# A nanobody against polyketide cyclase, one side chain at a time

This site on polyketide cyclase posed a mixed chemical problem. Hydrophobic side chains on its strands lay near a helical surface rich in charged groups, most of them acidic, and near loops containing glycine and proline. Covering nonpolar surface is generally favorable, but covering a charged group strips away water that a binder must replace with suitable partners.

The target sequence was: MASESRHLSVHVDRPVAAVYAFAADPANLPRWAPGLGSSVTLVDGEWFVETPEGPARLTFAPRNEYGVLDHEVVTPAGETVYVPLRVIADGPGCEVVFTLRRSPGMTDVDFARDAELVSDDLARLKRVLETTTA

The starting nanobody (VHH) was: DVQLVESGGGLVQAGGSLRLSCAASGFDISIYYMYWGRQAPGKGREWVSDIIYTEGNTYYASSVKGRFTISRDNAKNTLYLQMNNLKPEDTALYYCVKVPRLSNIPLGGVWGQGTQVTVSS

Modelled complex:
């Protein structure tokens, strides 16, 4: 049976190019992903998030003009998580879409909690982008 | 130094109540995701409850929903777990966890030492 997915989104009242450029730069993650702090580093062309259990590796899709911000996270425990993330034109602004997938064995409560965490980060991304003077 | 100090555990009769505290130092609990976990004798760690920063929404394991209430006091930098209608199955070491995360992906955690809760029948 195929995994259940939820598509969580937020509208950002800024041009696609500006939103894409901001979100595509892992150095900006601490500004909208709480809990990371200032622990995002670039080492030999690869991005890492430092955690108490060791580094997590973060790899974005190559820069592109199609709004693709898909990325892969390798956790300190060695688990690989693929995250679909897109920036889509929406009039003079854009919509940022995160595809959340239910892991095998995940309860309804766990899945709902994950959706809340994702929505919270998206709301922060919107807030940061919309309050920053260009 | 990040430090998490749990308190409020003890021996209680079934049907009783306890309020656990997790005093945090070295960081601001209002901007980090934290949760209460527990570990029963001879079992693995179990997530119990958390509170989501932006909307203040609370989540609970099915085994405790309706009986436990998570809350926080940002001025005291302290996380709480009110436990009502306790059952022998709730006997465990209770601990709070500070979780670095990327979106919904947990990246490990920093644990307190825990406080023992023992529920007799």
């Amino acid at each position: 049976m195929a995994s259940e997915s939820r598509h969580l989104s937020v509208h950002v009242d800024r041009p696609v190019a500006a939103v894409y450029a901001f979100a595509a730069d892992p150095a900006n993650l601490p500004r909208w992903a709480p809990g990371l702090g200032s622990s995002v580093t670039l080492v030999d062309g690869e991005w890492f998030v430092e955690t108490p259990e060791g580094p997590a590796r973060l790899t974005f899709a190559p820069r592109n003009e199609y709004g693709v911000l898909d990325h892969e996270v390798v956790t300190p425990a060695g688990e690989t998580v693929y995250v679909p993330l897109r920036v889509i034109a929406d009039g003079p602004g854009c919509e940022v879409v995160f595809t959340l997938r239910r892991s095998p064995g995940m309860t309804d409560v766990d899945f709902a909690r994950d959706a809340e965490l994702v929505s919270d980060d998206l709301a922060r991304l919107k807030r940061v982008l919309e309050t920053t003077t260009a | 130094d990040v430090q998490l100090v749990e308190s409020g555990g003890g021996l209680v009769q079934a049907g009783g109540s306890l309020r656990l505290s997790c005093a945090a130092s070295g960081f601001d609990i209002s901007i980090y995701y934290m949760y209460w976990g527990r570990q029963a004798p001879g079992k693995g760690r179990e997530w119990v409850s958390d509170i989501i920063y932006t909307e203040g929404n609370t989540y609970y394991a099915s085994s405790v929903k309706g009986r436990f209430t998570i809350s926080r006091d940002n001025a005291k930098n302290t996380l709480y777990l009110q436990m009502n209608n306790l059952k022998p199955e709730d006997t465990a070491l209770y601990y709070c966890v500070k979780v670095p995360r990327l979106s919904n992906i947990p990246l490990g955690g920093v644990w307190g030492q825990g406080t023992q809760v023992t529920v007799s029948s």

All structures and binding effects described here were computed by a prediction model, and none was measured at the bench. Residues are numbered sequentially along each chain, not by an antibody scheme. Each variant carried one substitution in the binder and was compared with the baseline, the best design up to that point.

## The far end of CDR3

The first variant had asparagine in place of Leu107, a residue that rested against the target's loop residue Thr51 and hydrogen-bonded to it through the backbone. Predicted binding was greatly reduced, and leucine stayed. The variant could not be placed reliably on the target, so its contacts were unknown. Asparagine is close to leucine in size but polar, which suggested that this position needed a nonpolar side chain.

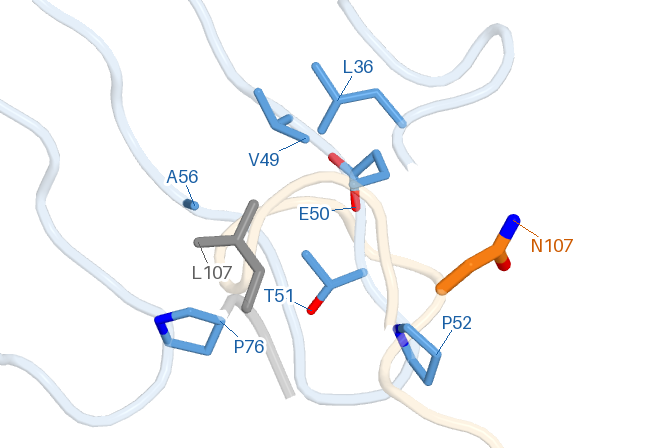
Asparagine (orange) in place of Leu107 (gray), overlaid on the baseline pose, with target residues including Thr51, Pro52 and Ala56 in blue. The close-ups each come from a single predicted structure, whose polar contacts are dashed; the discussion ignores those that don't recur across predictions.

Leucine in place of Val110 lengthened a side chain that touched the target's Pro52. This left predicted binding essentially unchanged, and the substitution was not kept. Leu110 found no consistent partner, while the binder's Tyr33 and Trp47 lost their respective contacts with target Leu117 and Arg113. The valine's contact apparently contributed little.

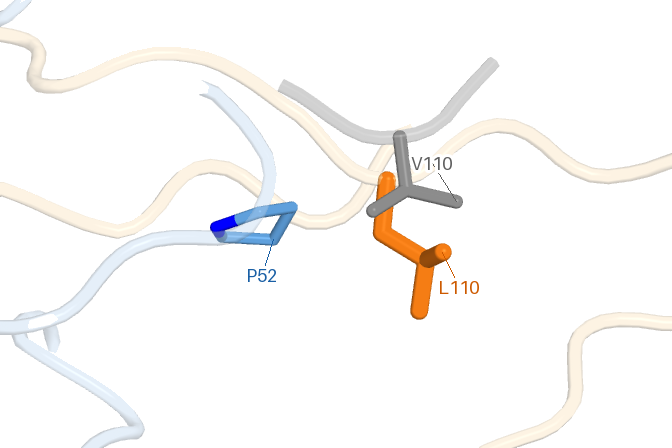
Leucine in place of Val110, shown with target Pro52.

Next came threonine in place of Gly109, whose backbone formed a hydrogen bond with the target's Glu53. Predicted binding was sharply reduced, so glycine remained. No trustworthy arrangement of the complex emerged. Glycine fits tight spaces and adopts backbone angles that are difficult for a branched residue, so threonine may have crowded or reshaped the loop.

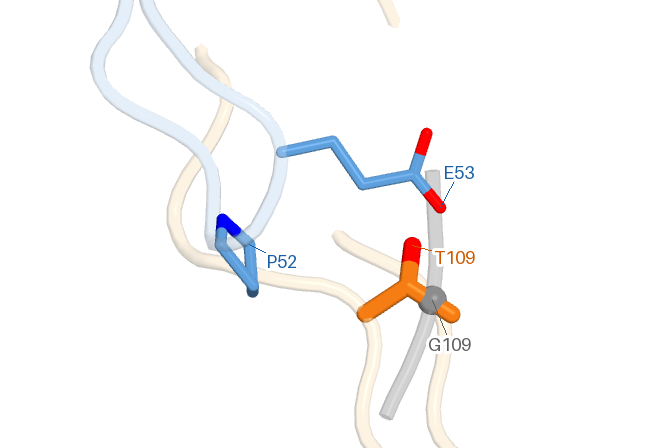
Threonine in place of Gly109, overlaid on the baseline pose beside target Pro52 and Glu53.

## CDR2 and the near end of CDR3

In CDR2, tyrosine in place of Asn57 replaced a hydrogen-bond partner of Glu116 on the target's charged helix. The variant showed reduced predicted binding and was set aside. Its position on the target was too uncertain for contacts to be assigned. Tyrosine can also donate a hydrogen bond, but its hydroxyl lies much farther from the backbone, perhaps too far for a spot that suited a short amide.

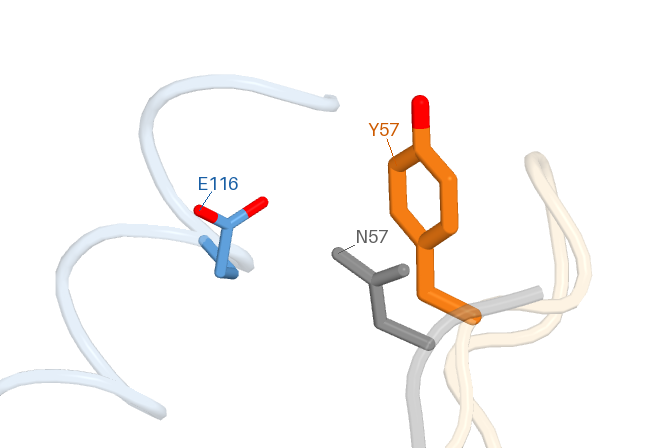
Tyrosine in place of Asn57, shown with target Glu116.

Phenylalanine in place of Pro100 altered a CDR3 residue that only grazed the target's Gly35, Thr51 and Pro52. Predicted binding improved, and this variant became the baseline. Phe100 settled against target Pro52. Elsewhere, binder Tyr33 gained a hydrogen bond to target Arg113, and binder Leu107 reached target Thr75. Aromatic faces pair well with proline rings, which probably helped, although releasing the backbone constraint of Pro100 could also have mattered.

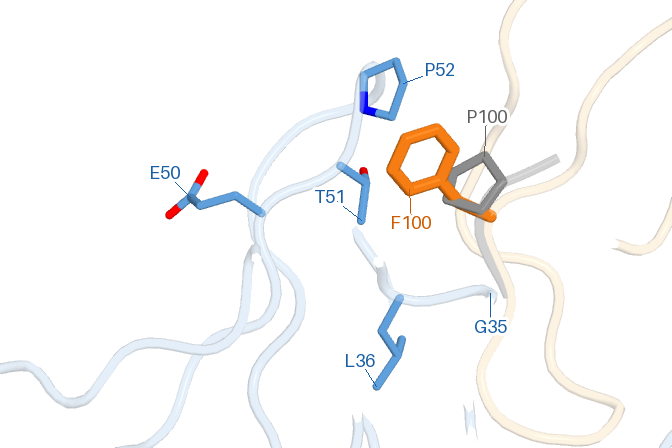
Phenylalanine in place of Pro100, among target residues including Gly35, Leu36 and Pro52.

Serine in place of Thr54 removed a methyl group from a CDR2 residue that touched and hydrogen-bonded to the target's Asp120. With predicted binding about the same, threonine was retained. Serine preserved both interactions, suggesting that the methyl was dispensable. Contacts of binder Tyr53 with target Asp120 and of binder Tyr59 with target Val109 disappeared at no evident cost.

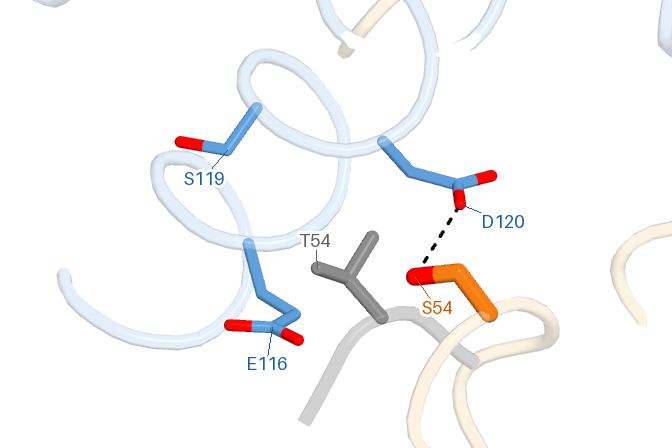
Serine in place of Thr54, with target Glu116, Ser119 and Asp120.

Tyrosine in place of Phe100 added a hydroxyl to the ring lying against the target's Pro52. Predicted binding was unchanged, and Phe100 stayed. Tyrosine kept that contact, while binder Leu107 and Val110 picked up contacts with target Pro76 and Pro52, respectively. The ring common to both residues seemed to be the useful feature.

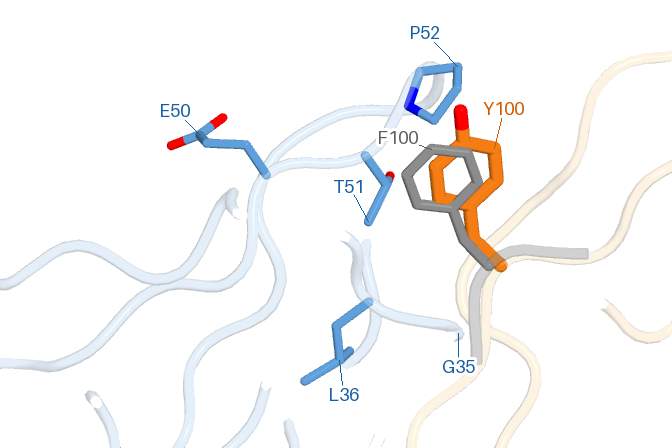
Tyrosine in place of Phe100, with target residues including Leu36, Thr51 and Pro52.

Farther along CDR3, tyrosine in place of Leu102 enlarged a side chain that contacted the target's Leu36. There was no appreciable change in predicted binding, so the baseline stood. Tyr102 touched target Leu29, Ala33, Leu36, His71 and Val73 and hydrogen-bonded to His71. Binder Tyr59 gained contact with target Glu116, but binder Ser103 lost a hydrogen bond to target Asp121. The cost of accommodating a larger, more polar group may have offset the added contacts.

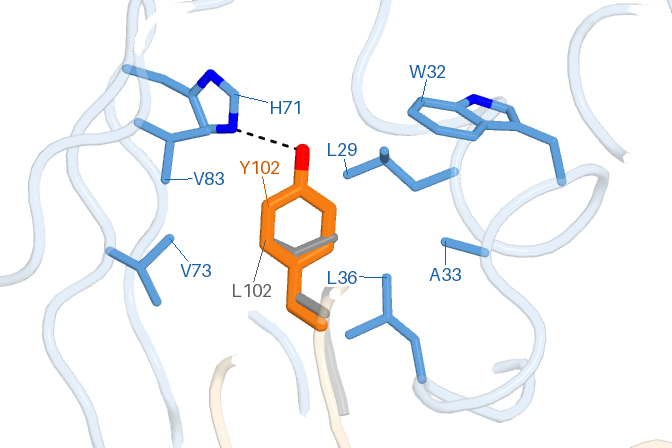
Tyrosine in place of Leu102, amid target residues including Leu29, Leu36, His71 and Val73.

The next variant had tryptophan in place of Arg101. This arginine formed a salt bridge with the target's Asp121, lay against its Leu117 and shared a main-chain hydrogen bond with its Gly35. Predicted binding was reduced, and arginine was kept.

Tryptophan still contacted target Leu117 and bonded to the backbones of target Gly35 and Leu36, but the salt bridge was gone. Binder Ser103 and Asn104 also lost hydrogen bonds to target Asp121 and Asp114, and binder Trp47 left target Arg113, though Asn104 gained contact with target Leu100. A neutral ring was probably a poor replacement for a positive charge beside this acidic helix.

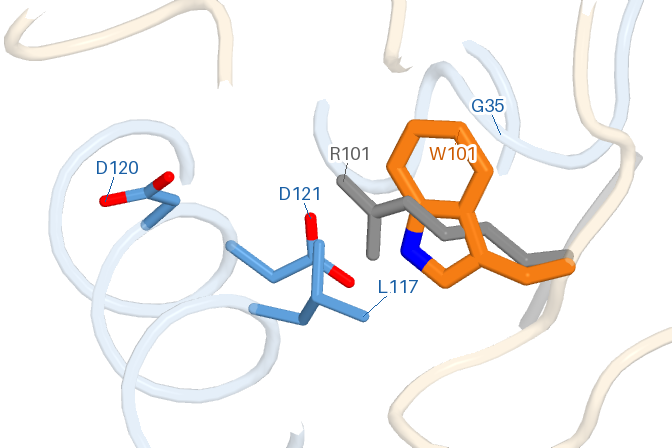
Tryptophan in place of Arg101, with target Gly35, Leu117, Asp120 and Asp121.

## Along the target's acidic helix

Tyrosine in place of Thr54 put a large ring where threonine had hydrogen-bonded to the target's Asp120. Predicted binding held level, and the substitution was not carried forward. Tyr54 touched target Asp120 and Ala123, and the bond to Asp120 now ran through the backbone. Binder Tyr59 gained contact with target Glu116, while binder Ser103 lost a hydrogen bond to target Asp121. There seemed to be room for bulk here, but little reward.

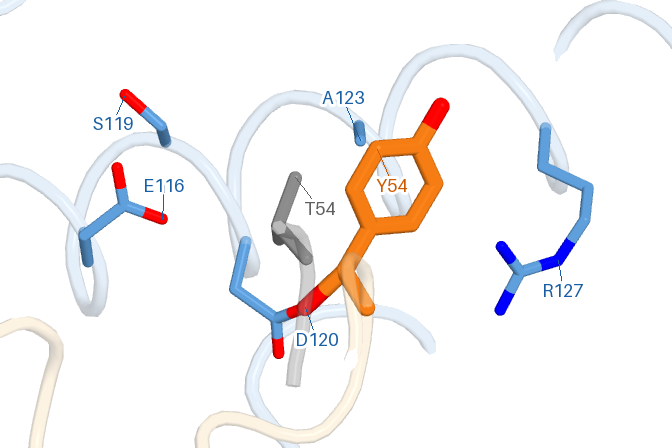
Tyrosine in place of Thr54, with target residues including Asp120, Ala123 and Arg127.

Valine in place of Thr54 kept the branched shape but removed the hydroxyl that bonded to the target's Asp120. The result was unchanged predicted binding, and threonine stayed. Valine remained against Asp120 without the hydrogen bond. That bond was probably worth little overall, as often happens when water can satisfy the same groups.

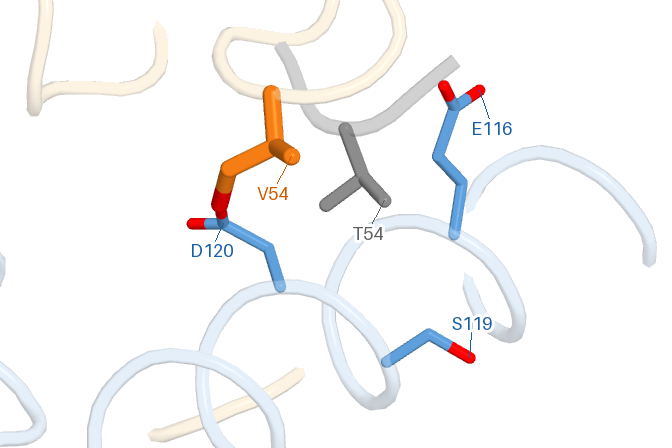
Valine in place of Thr54, beside target Glu116, Ser119 and Asp120.

In CDR3, histidine in place of Asn104 changed a residue that hydrogen-bonded to the target's Asp114 and also touched its Val118. Predicted binding was neither improved nor reduced, so asparagine remained. Histidine contacted both residues and reached Phe98 and Leu100 on a target strand. However, the bond to Asp114 was lost, as was one from binder Ser103 to target Asp121. Broader packing may have balanced the missing polar interactions.

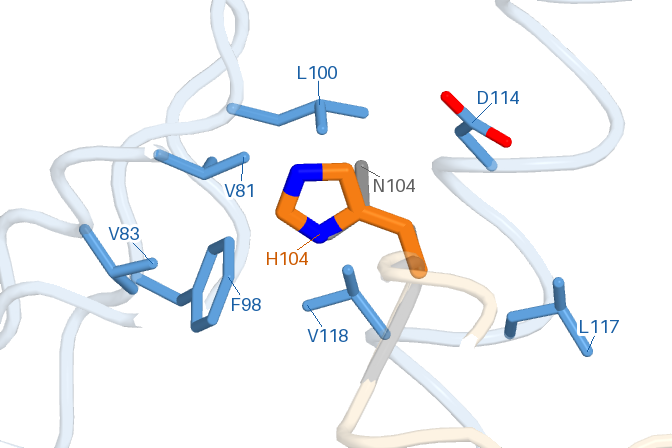
Histidine in place of Asn104, with target residues including Phe98, Leu100, Asp114 and Val118.

Methionine in place of Glu55 removed a negative charge from CDR2 that sat near the target's Glu116 while making little contact. Predicted binding came out unchanged, and the baseline was retained. Met55 lay against Glu116, and binder Ser103 again lost a hydrogen bond to target Asp121. Any relief from charge repulsion may have been cancelled by placing a nonpolar chain against a carboxylate.

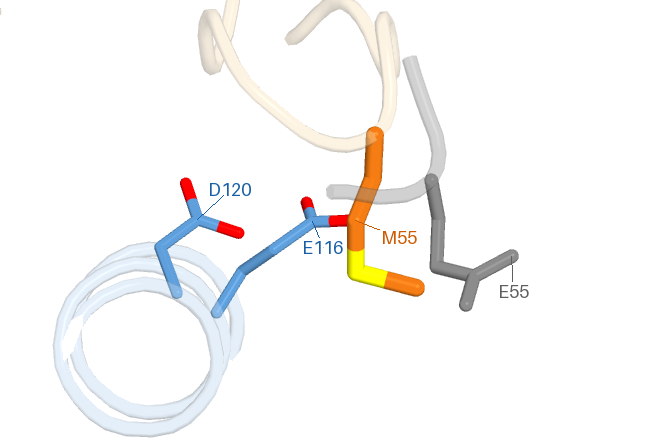
Methionine in place of Glu55, with target Glu116 and Asp120.

Glutamine in place of Thr54 exchanged the short partner of target Asp120 for a longer, flexible amide. This too left predicted binding unchanged and was not adopted. Gln54 made no lasting contact with the target. Binder Trp47 gained contact with target Val109, and binder Tyr32 lost contact with target Pro34. Together with serine, tyrosine and valine, this result implied that the side chain at position 54 mattered little.

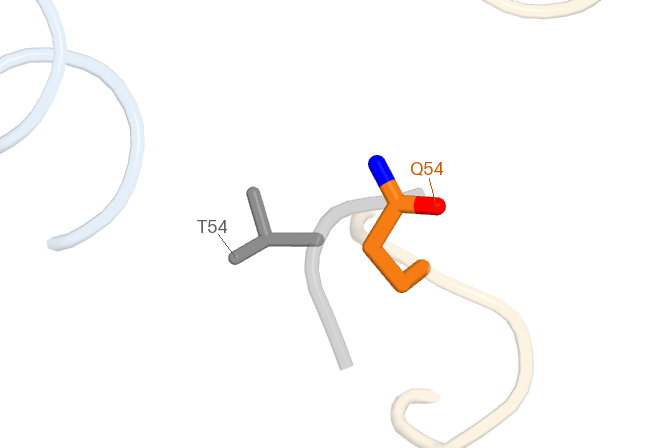
Glutamine in place of Thr54, with the baseline binder overlaid on the variant's pose and no target residue near enough to draw.

Serine in place of Glu55 put a small hydroxyl-bearing residue where the carboxylate had skirted the target's Glu116. Predicted binding was improved, and Ser55 joined Phe100 in the baseline. The serine hydrogen-bonded to Glu116, and binder Tyr33 gained packing against target Arg113. Methionine had also removed the charge, so the benefit likely depended on giving Glu116 a compatible polar partner.

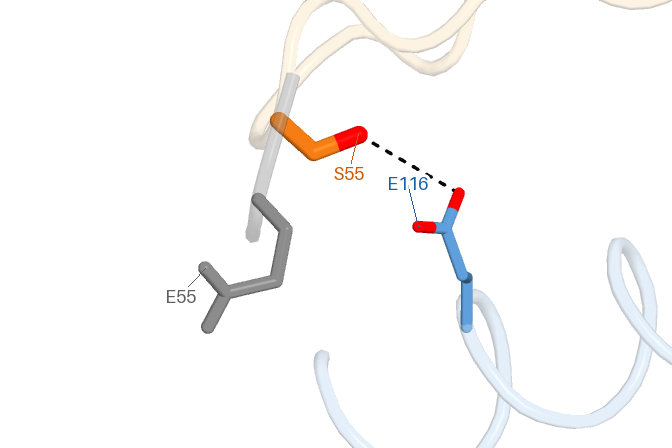
Serine in place of Glu55, shown with target Glu116.

## Contacts across the three CDRs

In CDR1, asparagine in place of Tyr32 removed a ring that lay against the target's Pro34 and Gly35. Predicted binding stayed about the same, and tyrosine was kept. Asn32 only brushed those residues. Binder Gly109 regained its backbone hydrogen bond to target Glu53, while binder Leu107 lost contact with target Thr75. The ring appeared to be a minor contributor.

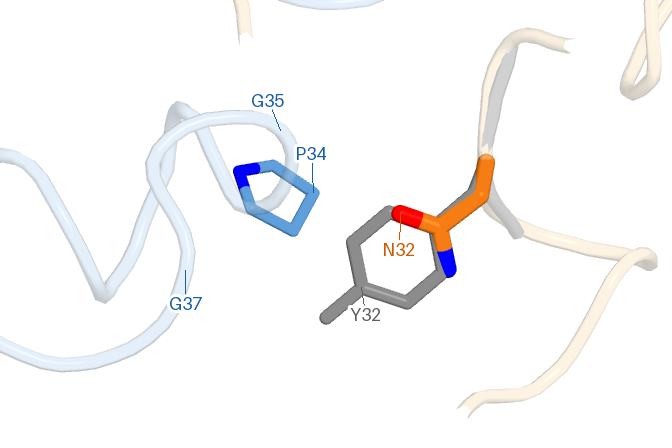
Asparagine in place of Tyr32, with target Pro34, Gly35 and Gly37.

Proline in place of Asp50 changed the CDR2 residue that lay against the target's Arg113 and formed a salt bridge with it. This reduced predicted binding, so aspartate stayed. Pro50 made only marginal contact with Arg113, although the backbone bond from binder Gly109 to target Glu53 reappeared. Losing the charge pair was the likeliest cause, but proline might also have strained the local backbone.

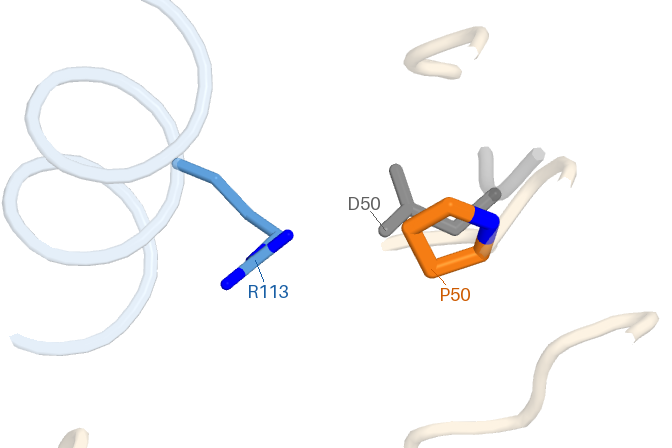
Proline in place of Asp50, shown with target Arg113.

Glycine in place of Ser103 trimmed a CDR3 residue that touched the target's Phe98 and hydrogen-bonded to its Asp121 through both backbone and side chain. Predicted binding improved, and the substitution was carried forward. Gly103 had only faint contact with target Val118 and Asp121, while neighboring binder Asn104 gained contact with target Leu100. The contacts alone did not explain the gain. Glycine may have let the loop settle more comfortably, and several earlier variants had already shed the serine's side-chain bond without a net penalty.

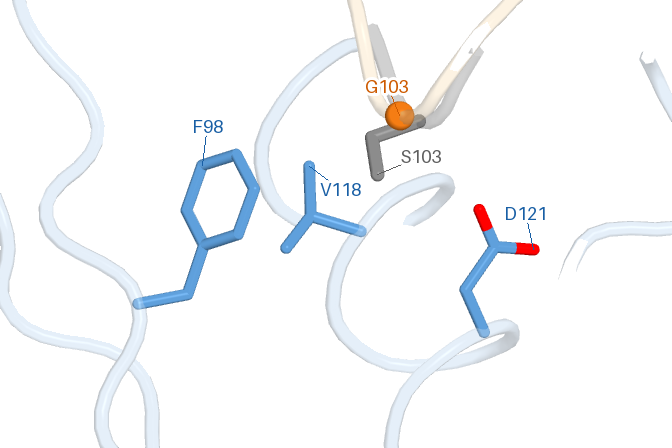
Glycine in place of Ser103, with target Phe98, Val118 and Asp121.

## The whole interface

The best design combined serine in place of Glu55, phenylalanine in place of Pro100 and glycine in place of Ser103. Its predicted binding was greatly improved over the start, and its interface was modelled with confidence.

Its sequence was: DVQLVESGGGLVQAGGSLRLSCAASGFDISIYYMYWGRQAPGKGREWVSDIIYTSGNTYYASSVKGRFTISRDNAKNTLYLQMNNLKPEDTALYYCVKVFRLGNIPLGGVWGQGTQVTVSS

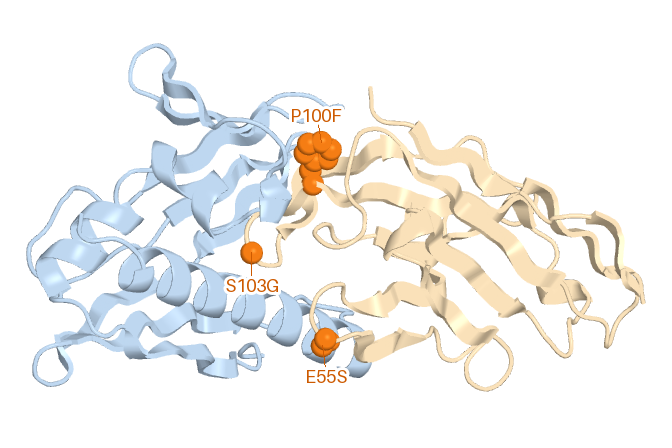
The whole final complex, with the target pale blue, the binder pale orange and the side chains that differ from the start as orange spheres.

Along the target's charged helix, the predictions favored complementary partners: an acid at binder position 50 for target Arg113, arginine at 101 for target Asp121, and short hydrogen-bond donors at 55 and 57 for target Glu116.

Elsewhere they favored nonpolar CDR3 side chains, with an aromatic ring at 100 against target Pro52 and leucine at 107 against target Thr51, Ala56 and Thr75. Binder Leu102 covered target Leu29 and Leu36, and binder Ile105, which was never varied, covered target Val73 and Val81. Glycine was preferred at 103 and 109, plausibly for the shape it allowed the loop. Binder positions 32, 54, 102, 104 and 110 tolerated the alternatives tried, and extra contacts there brought no predicted gain.

The choices to avoid in the binder, on these predictions, were a polar amide at 107, a branched residue at 109, a bulky ring at 57, an acid at 55, and replacements that broke the salt bridges at 50 or 101.